# Swapping side chains in a nanobody against a pyridoxamine 5'-phosphate oxidase domain protein

The target is a pyridoxamine 5'-phosphate oxidase N-terminal domain-containing protein from the Terrabacteria group.

Target sequence: MNDVVKFLSENPVQYLATVGRDGKAKCRPFMFCFEKDGRLWFCTNNQKEVYADMQNNPYIEVCVSNAGFAWIRLNDKAVFENNMEVKQACLDNPIVKQQYQSADNPIFEVFYLVEGNATIADFSGNPPRQFEL

Starting nanobody, numbered sequentially along the chain: QVQLQESGGGLVQAGGSLRLSCAASGSNLWIYVMDWDRQAPGKQRELVATIYGRFTKDYADSVKGRFTISRDNAKNTVYLQMNSLKPEDTAVYYCNARVLDYGLRPGDYWGQGTQVTVSS

Computed backbone of the complex, before any changes:
């Protein structure tokens, strides 16, 4: 878990893939918020296609590489929770604050990942490092 | 552009405490990682402590249990509480900030440093 959190925290703009409601892969840039209480938290806007995709099929993948050409893959299930403390903490990021202004905004959603695996891989020739979430 | 200013350094006896501050000036930037590094005379700079956002912190083994990094989100200020100081903690302490602007363009900024001297 610590190495996963460090990788995501040091590379905070990732790519999040969903299964589209048409059954096709969809992918867009996404921002990791933080780890809290053993959970990896993200936020989104409930008017976006990514939200509708996750409501229909909650299985996603998050991927990002670092400058050293290592990469992480999180293959996980998204769980949405109306958590005001988490929403408030997400607003510490002024990019998030600009979009939503307050934790009470009805379009503002947060989710965490469960049931998943993370792998960190690189071009060293070593096998990928495996992590359970 | 971000400007970082360290403060709180000084001379202290072994076993004492100091609190360093690093104030970041600049607006409309997400400071997603802040570090404290240190460099003793004739030695390589070393990472001391890192804070990722509000909750996630990491420390060099040499300072675990003695140093605490924290952040005041309202003031864009990071602190390093240094307890049980030892002469080997003597160094110039630098803060670093990694940022994203609203266009998601990265920036990496350093302060000028603050001297910490621990006497026996």
């Amino acid at each position: 878990m610590n190495d996963v959190v460090k990788f995501l925290s040091e590379n905070p703009v990732q790519y999040l893939a969903t299964v589209g409601r048409d059954g096709k892969a969809k992918c867009r840039p996404f921002m990791f918020c933080f780890e809290k209480d053993g959970r990896l938290w993200f936020c989104t806007n409930n008017q976006k296609e990514v939200y509708a995709d996750m409501q229909n099929n909650p299985y996603i993948e998050v991927c990002v590489s670092n400058a050293g050409f290592a990469w992480i893959r999180l293959n996980d299930k998204a769980v949405f929770e109306n958590n005001m403390e988490v929403k408030q903490a997400c607003l510490d990021n002024p990019i998030v604050k600009q979009q939503y202004q307050s934790a009470d905004n009805p379009i503002f959603e947060v989710f965490y990942l469960v049931e998943g695996n993370a792998t960190i891989a690189d071009f060293s020739g070593n096998p990928p490092r495996q992590f359970e979430l | 552009q971000v400007q970082l200013q360290e403060s709180g350094g000084g001379l202290v006896q072994a076993g004492g405490s100091l609190r360093l501050s690093c104030a970041a000036s600049g607006s409309n930037l997400w400071i997603y990682v802040m570090d404290w590094d240190r460099q003793a005379p004739g030695k390589q700079r070393e990472l001391v402590a890192t804070i990722y956002g509000r909750f996630t912190k990491d420390y060099a083994d040499s300072v675990k249990g003695r140093f605490t990094i924290s952040r005041d989100n309202a003031k864009n200020t990071v602190y390093l509480q240094m307890n049980s100081l030892k002469p080997e903690d003597t160094a110039v302490y630098y803060c670093n900030a990694r940022v994203l602007d609203y266009g998601l363009r990265p920036g990496d900024y350093w302060g000028q440093g603050t001297q910490v001297t621990v006497s026996s």

Every structure and binding effect here comes from computation, not measurement.

## Trial 1: leucine in place of Thr56, valine in place of Asp101

In the starting binder, our baseline, Thr56 (CDR2) rests on the target's Val5, and Asp101 (CDR3) grazes its Ile95. What do greasier side chains do here?

Prediction: Affinity is expected to stay about level, so the baseline stands. Leu56 adds the target's Asn2 and Lys6, but the binder shifts and its Trp30 loses some packing, perhaps cancelling any gain.

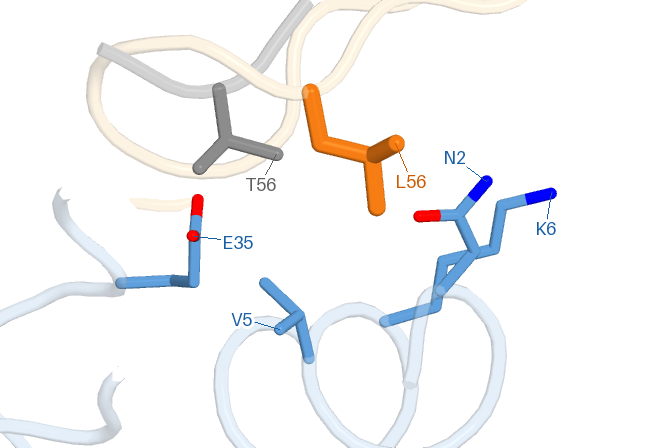
Leucine in place of Thr56 near the target's Asn2, Val5 and Lys6, with the old side chain gray, the new one orange and target residues blue. Only one of the repeated predictions is pictured each time, with dashes for its possible hydrogen bonds; some don't hold up in repeat predictions, and the text doesn't count them.

## Trial 2: isoleucine in place of Leu29, tryptophan in place of Arg54, histidine in place of Tyr102

Leu29 (CDR1) brushes the target's Pro94. Arg54 (CDR2) lies on the target's Ala89 and forms a salt bridge with its Asp92, while Tyr102 (CDR3) covers its Pro94, Ile95 and Gln98. How does this combination fare?

Prediction: It is expected to be a far weaker binder. No reliable pose emerges, so contacts cannot single out a culprit.

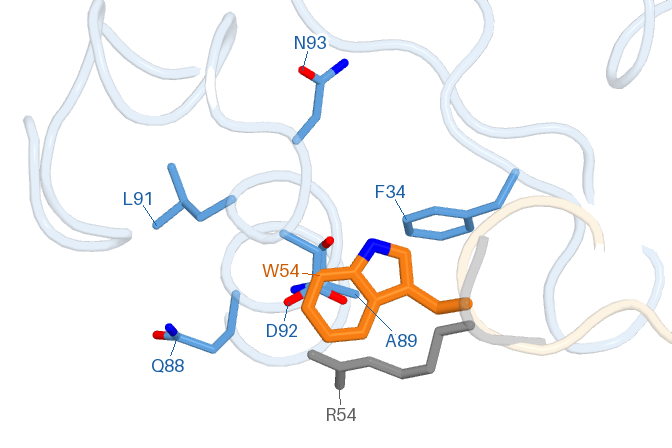
Tryptophan in place of Arg54, overlaid on the earlier pose, near the target's Ala89 and Asp92.

## Trial 3: tyrosine in place of Leu29, serine in place of Trp30, phenylalanine in place of Tyr52

Beside Leu29, Trp30 spans the target's Pro12, Met31, Asn93, Pro94 and Ile95. Tyr52 (CDR2) lies against the target's Ser9 and Glu10, hydrogen-bonding to the latter. What follows from these swaps?

Prediction: Predicted affinity hardly moves, and the baseline stays. Ser30 hydrogen-bonds to the target's Asn93, and Phe52 keeps the ring's packing, suggesting that neither the large tryptophan nor the tyrosine hydroxyl is indispensable.

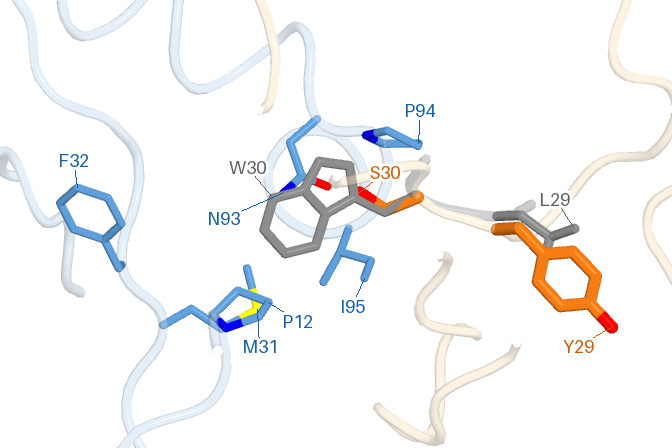
Serine in place of Trp30 and tyrosine in place of Leu29, near the target's Asn93, Pro94 and Ile95.

## Trial 4: threonine in place of Val33, histidine in place of Tyr102, tyrosine in place of Leu104

Val33 (CDR1) skims the target's Ser9, Tyr102 covers its Pro94, Ile95 and Gln98, and Leu104 (CDR3) meets its Val13. Do more polar replacements suit these spots?

Prediction: The swaps are predicted to diminish binding sharply. His102 hydrogen-bonds to the target's Gln98 but leaves its Pro94, and Tyr104 moves from its Val13 to its Ile95. Lost nonpolar packing may outweigh the new bond.

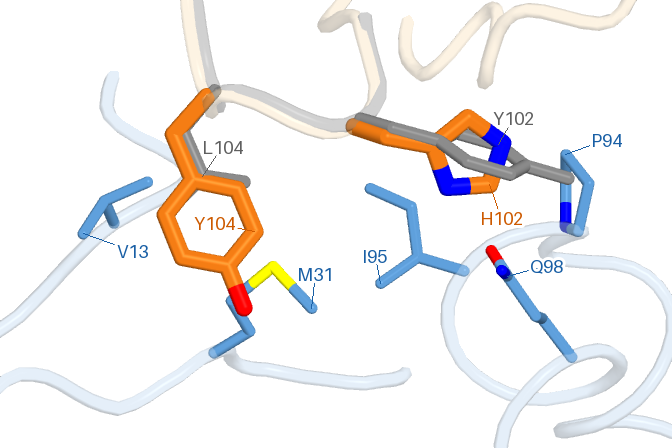
Histidine in place of Tyr102 and tyrosine in place of Leu104, near the target's Val13, Pro94, Ile95 and Gln98.

## Trial 5: methionine in place of Val33, arginine in place of Tyr102, isoleucine in place of Leu104

These same binder positions face the target's Ser9, Pro94 patch and Val13, respectively. What happens with a different set of side chains?

Prediction: Predicted affinity decreases steeply, with no dependable pose. Arginine's charge may suit the largely nonpolar patch poorly, though it is not tested alone.

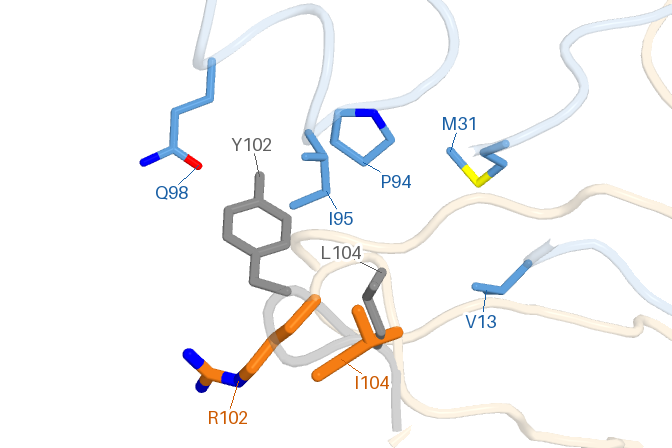
Arginine in place of Tyr102 and isoleucine in place of Leu104, near the target's Val13, Pro94 and Ile95.

## Trial 6: aspartate in place of Tyr52, phenylalanine in place of Leu100

Tyr52 lies on the target's Ser9 and Glu10, while Leu100 (CDR3) just reaches its Pro12 and Val13. What comes of removing one ring and adding another?

Prediction: This pair is expected to hurt badly, and the binder finds no convincing position. Asp52 would put negative charge beside the target's Glu10, a plausible source of repulsion.

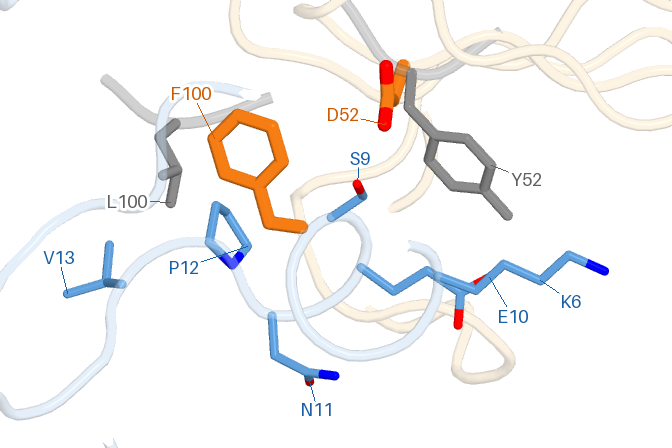
Aspartate in place of Tyr52 and phenylalanine in place of Leu100, overlaid on the earlier pose, near the target's Glu10, Pro12 and Val13.

## Trial 7: tryptophan in place of Leu29

Leu29 only brushes the target's Pro94. Does a bulkier residue matter there?

Prediction: The swap is expected to help, and it enters the baseline. Trp29 still makes only glancing contact, so its own packing does not explain the gain. Elsewhere, the binder's Tyr32 settles on the target's Glu10, and its Leu100 on the target's Val13.

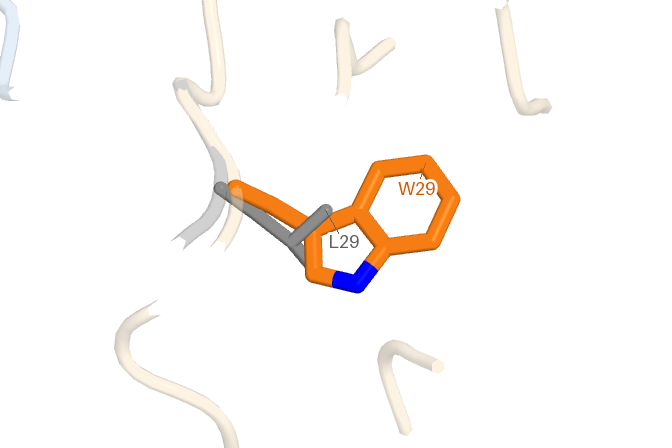
Tryptophan in place of Leu29, with no target residue close enough to draw.

## Trial 8: valine in place of Arg54, tyrosine in place of Phe55, tryptophan in place of Tyr102

Arg54 pairs with the target's Asp92, Phe55 (CDR2) nestles against its Phe34, Lys36 and Ala89, and Tyr102 covers its Pro94 patch. How do these swaps add up?

Prediction: They are expected to reduce affinity greatly. Trp102 keeps the patch, but Val54 makes no lasting contact, and both it and Tyr55 leave the target's Ala89. Loosening CDR2 from that helix may contribute.

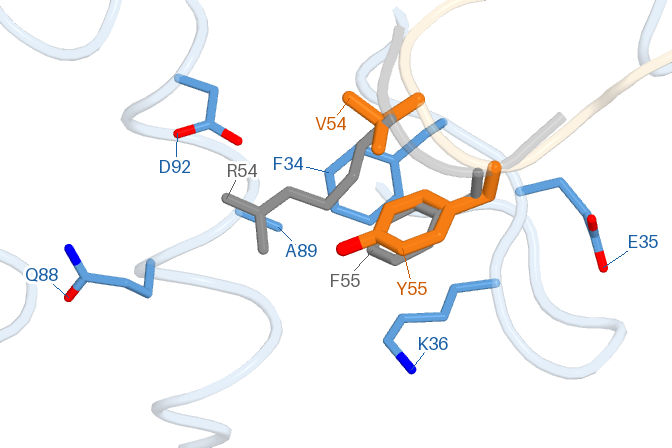
Tyrosine in place of Phe55 and valine in place of Arg54, near the target's Phe34, Lys36, Ala89 and Asp92.

## Trial 9: valine in place of Tyr52, glutamine in place of Arg54

Tyr52 now touches the target's Met1, Ser9 and Glu10, and Arg54 its Ala89 and Asp92. Can smaller residues do these jobs?

Prediction: A much weaker binder is expected. Val52 retains only the target's Ser9, and Gln54 trades the salt bridge for a hydrogen bond to the target's Ala89 backbone. Losing the ring's broad contact probably matters.

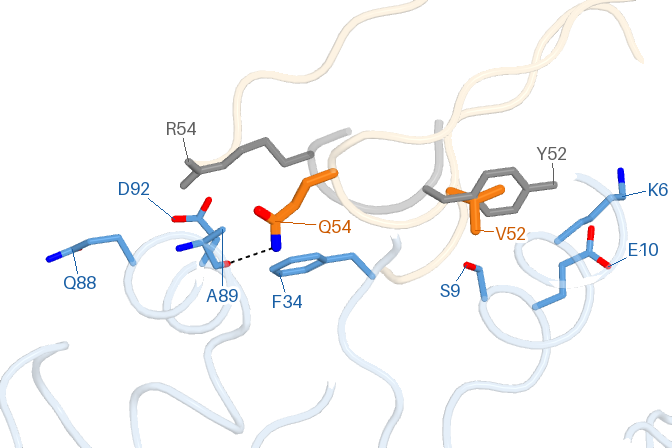
Valine in place of Tyr52 and glutamine in place of Arg54, near the target's Ser9, Glu10, Ala89 and Asp92.

## Trial 10: asparagine in place of Thr56, phenylalanine in place of Tyr102, arginine in place of Pro106

Thr56 now rests on the target's Met1, Tyr102 covers its Pro94 patch, and Pro106 (CDR3) has no regular partner. Which way does this trial go?

Prediction: Predicted affinity increases, and all three swaps join the baseline. Asn56 hydrogen-bonds to the backbone and side chain of the target's Glu35, Phe102 keeps the patch, and Arg106 skims the target's Glu10 to Val13. The binder's Arg98 also forms a salt bridge with that Glu10. The new polar contacts may explain the gain, but no swap is isolated.

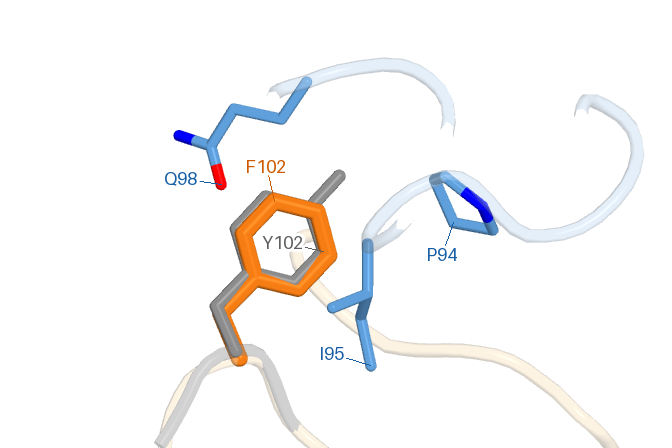
Phenylalanine in place of Tyr102, beside the target's Pro94, Ile95 and Gln98.

## Trial 11: histidine in place of Tyr32, tyrosine in place of Arg54, isoleucine in place of Phe55

Tyr32 (CDR1) lies on the target's Glu10 and Pro12, Arg54 pairs with its Asp92, and Phe55 meets its Phe34, Lys36 and Ala89. What does rearranging the rings do?

Prediction: It is predicted to diminish binding greatly. His32 bonds to the target's Ser9 backbone, but Ile55 keeps only the target's Phe34, the salt bridge at 54 disappears, and the binder's Tyr52 leaves the target's Glu10. These losses probably add up.

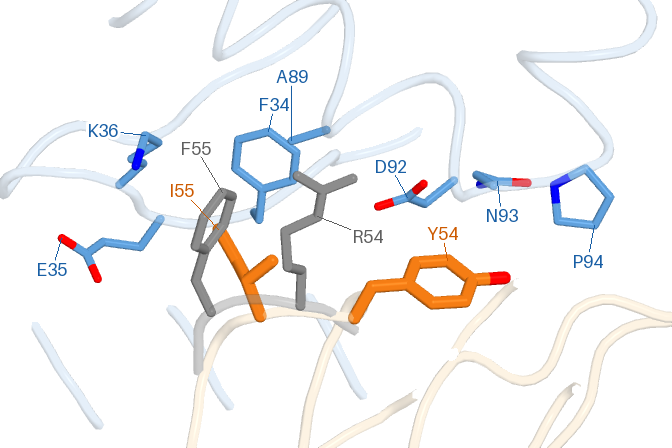
Isoleucine in place of Phe55 and tyrosine in place of Arg54, near the target's Phe34, Lys36, Ala89 and Asp92.

## Trial 12: leucine in place of Trp30, threonine in place of Tyr32

Trp30 now sits on the target's Asn93 and Pro94, and Tyr32 on its Glu10 and Pro12. How does CDR1 fare without these rings?

Prediction: The pair is expected to hurt considerably. Leu30 keeps the same partners, but Thr32 and the binder's Tyr52 both lose the target's Glu10, a possible cause.

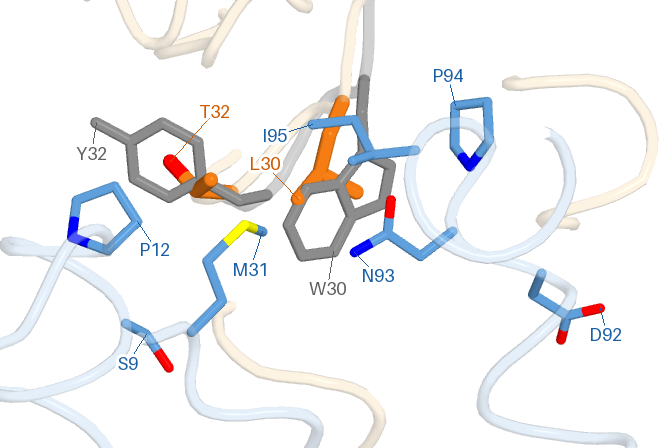
Leucine in place of Trp30 and threonine in place of Tyr32, near the target's Pro12, Asn93 and Pro94.

## Trial 13: threonine in place of Arg54, methionine in place of Phe102

Arg54 holds the target's Ala89 and Asp92, and Phe102 its Pro94, Ile95 and Gln98. Do the charge and the ring matter?

Prediction: Binding is expected to be essentially unchanged, and the baseline stays. Met102 covers the same patch, suggesting that a nonpolar chain suffices. Thr54 only grazes arginine's partners, so the missing salt bridge alone is unlikely to explain the earlier drops.

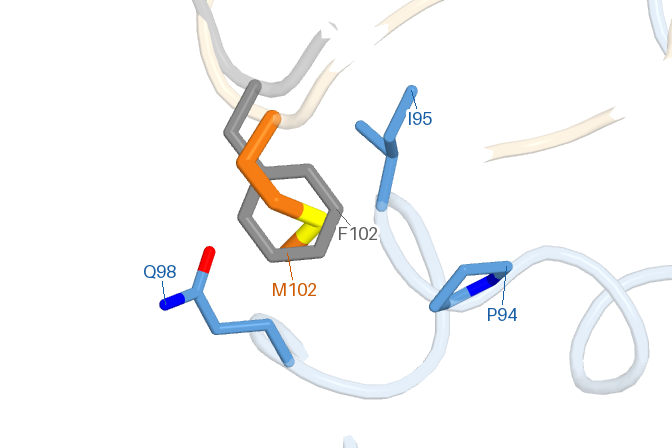
Methionine in place of Phe102, beside the target's Pro94, Ile95 and Gln98.

## Trial 14: leucine in place of Trp29

Trp29 makes glancing contact with the target's Pro94. What does restoring the original residue do?

Prediction: Predicted affinity holds steady, and Trp29 stays in the baseline. Leucine makes the same faint contact, so tryptophan's earlier advantage may depend on the surrounding sequence.

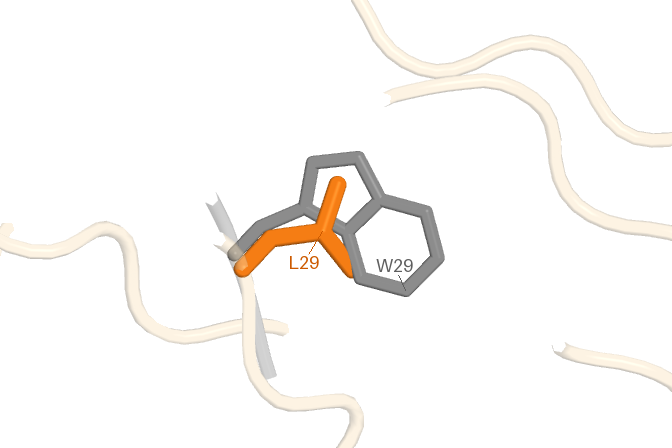
Leucine in place of Trp29, with no target residue close enough to draw.

## Trial 15: serine in place of Gly53, tyrosine in place of Phe55

Gly53 (CDR2) has no steady partner, while Phe55 meets the target's Phe34, Lys36 and Ala89. What do added hydroxyl groups bring?

Prediction: The pair is expected to enhance affinity, and both swaps enter the baseline. Ser53 reaches the target's Phe34, while Tyr55 keeps its packing and hydrogen-bonds to the target's Glu85. Either could contribute. Tyr55 lacks this bond in trial 8, so its value may depend on its neighbours.

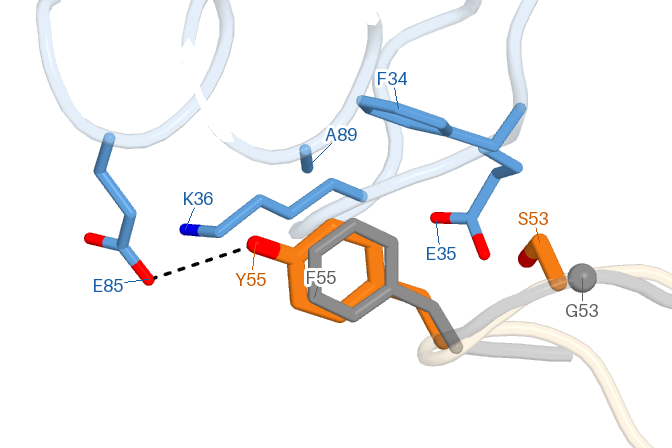
Tyrosine in place of Phe55 and serine in place of Gly53, near the target's Phe34, Lys36, Glu85 and Ala89.

## Trial 16: aspartate in place of Tyr55, valine in place of Leu100

Tyr55 engages the target's Phe34, Lys36, Glu85 and Ala89, and Leu100 its Val13. How do shorter side chains perform?

Prediction: Predicted affinity decreases sharply. Val100 adds the target's Pro12 and Ile95, but Asp55 loses all steady contact. It probably cannot fill the ring's space, and the target's Glu85 may repel it.

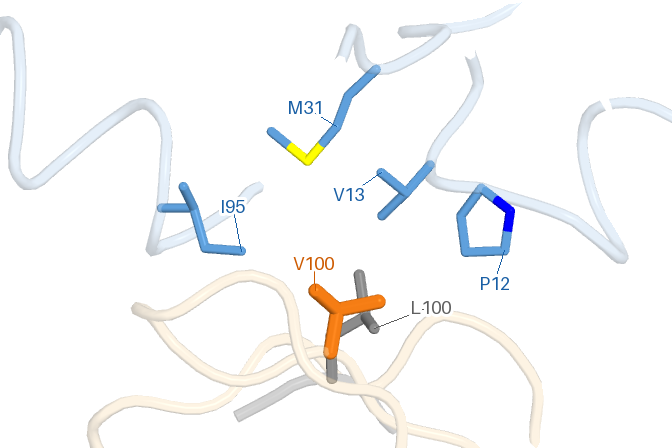
Valine in place of Leu100, near the target's Pro12, Val13 and Ile95.

## Trial 17: leucine in place of Trp30, asparagine in place of Arg98, valine in place of Asp101

Trp30 covers the target's Pro12, Asn93, Pro94 and Ile95. In CDR3, Arg98 now only skims the target's Glu10, and Asp101 its Ile95. What effect do these swaps have?

Prediction: This is expected to be a weaker binder. Leu30 gains the target's Met31 but loses its Pro12 and Asn93, while Asn98 and Val101 drift out of contact. The binder's Phe102 also slips off the target's Pro94, hinting at altered loop positions.

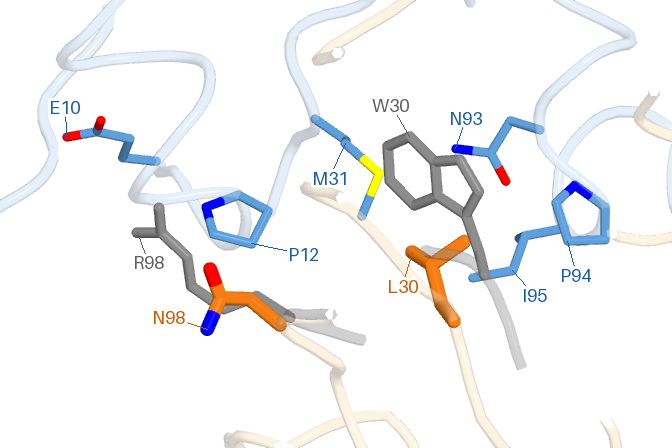
Leucine in place of Trp30 and asparagine in place of Arg98, near the target's Glu10, Pro12, Pro94 and Ile95.

## Trial 18: serine in place of Tyr52, aspartate in place of Tyr55, tyrosine in place of Asp58

Tyr52 hydrogen-bonds to the target's Glu10, Tyr55 to its Glu85, and Asp58 (CDR2) brushes its Met1. How does this remodelled loop fare?

Prediction: It is expected to reduce affinity drastically, and no trustworthy pose emerges. Removing the rings at 52 and 55 is the likeliest reason.

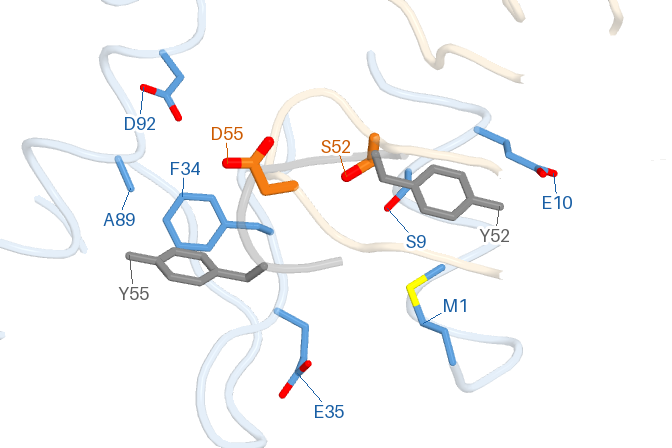
Serine in place of Tyr52 and aspartate in place of Tyr55, overlaid on the earlier pose, near the target's Ser9, Glu10 and Phe34.

## What this target wants from a binder

The best design comes from trial 15 and carries Trp29, Ser53, Tyr55, Asn56, Phe102 and Arg106. Its interface is modelled with confidence, and it is predicted to bind far more strongly than the starting nanobody.

Final sequence: QVQLQESGGGLVQAGGSLRLSCAASGSNWWIYVMDWDRQAPGKQRELVATIYSRYNKDYADSVKGRFTISRDNAKNTVYLQMNSLKPEDTAVYYCNARVLDFGLRRGDYWGQGTQVTVSS

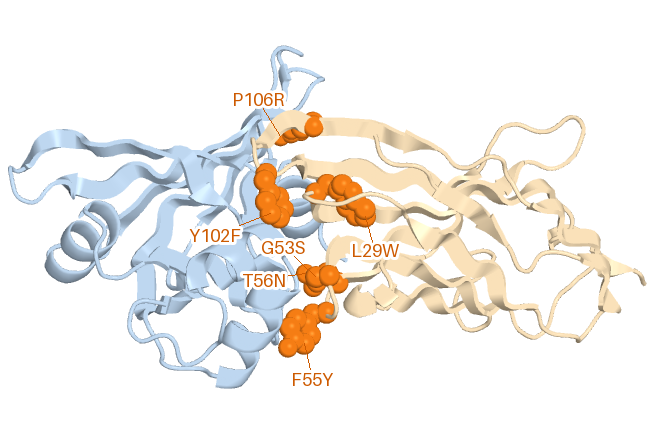
The final complex, with the target pale blue, the binder pale orange and side chains that differ from the start as orange spheres.

In CDR2, the predictions favor an aromatic ring at 52, against the target's Ser9 and Glu10, and another at 55, against its Phe34, Lys36 and Ala89, ideally a tyrosine reaching its Glu85. Beside them, Ser53 touches the target's Phe34 and Asn56 hydrogen-bonds to its Glu35. Arg54 and the framework's Asn73 engage the target's Asp92, although one design tolerates threonine at 54.

In CDR3, they favor a nonpolar residue such as phenylalanine or methionine at 102, over the target's Pro94 and Ile95, with Leu100 on its Val13. In CDR1, they favor keeping Tyr32 on the target's Glu10 and Pro12, and Trp30 on its Asn93 and Pro94, though serine can stand in at 30.

The predictions disfavor small or acidic residues at 52 and 55, histidine or arginine at 102, leucine at 30, and replacing Tyr32. These swaps all come in combinations, so each warning is an inference.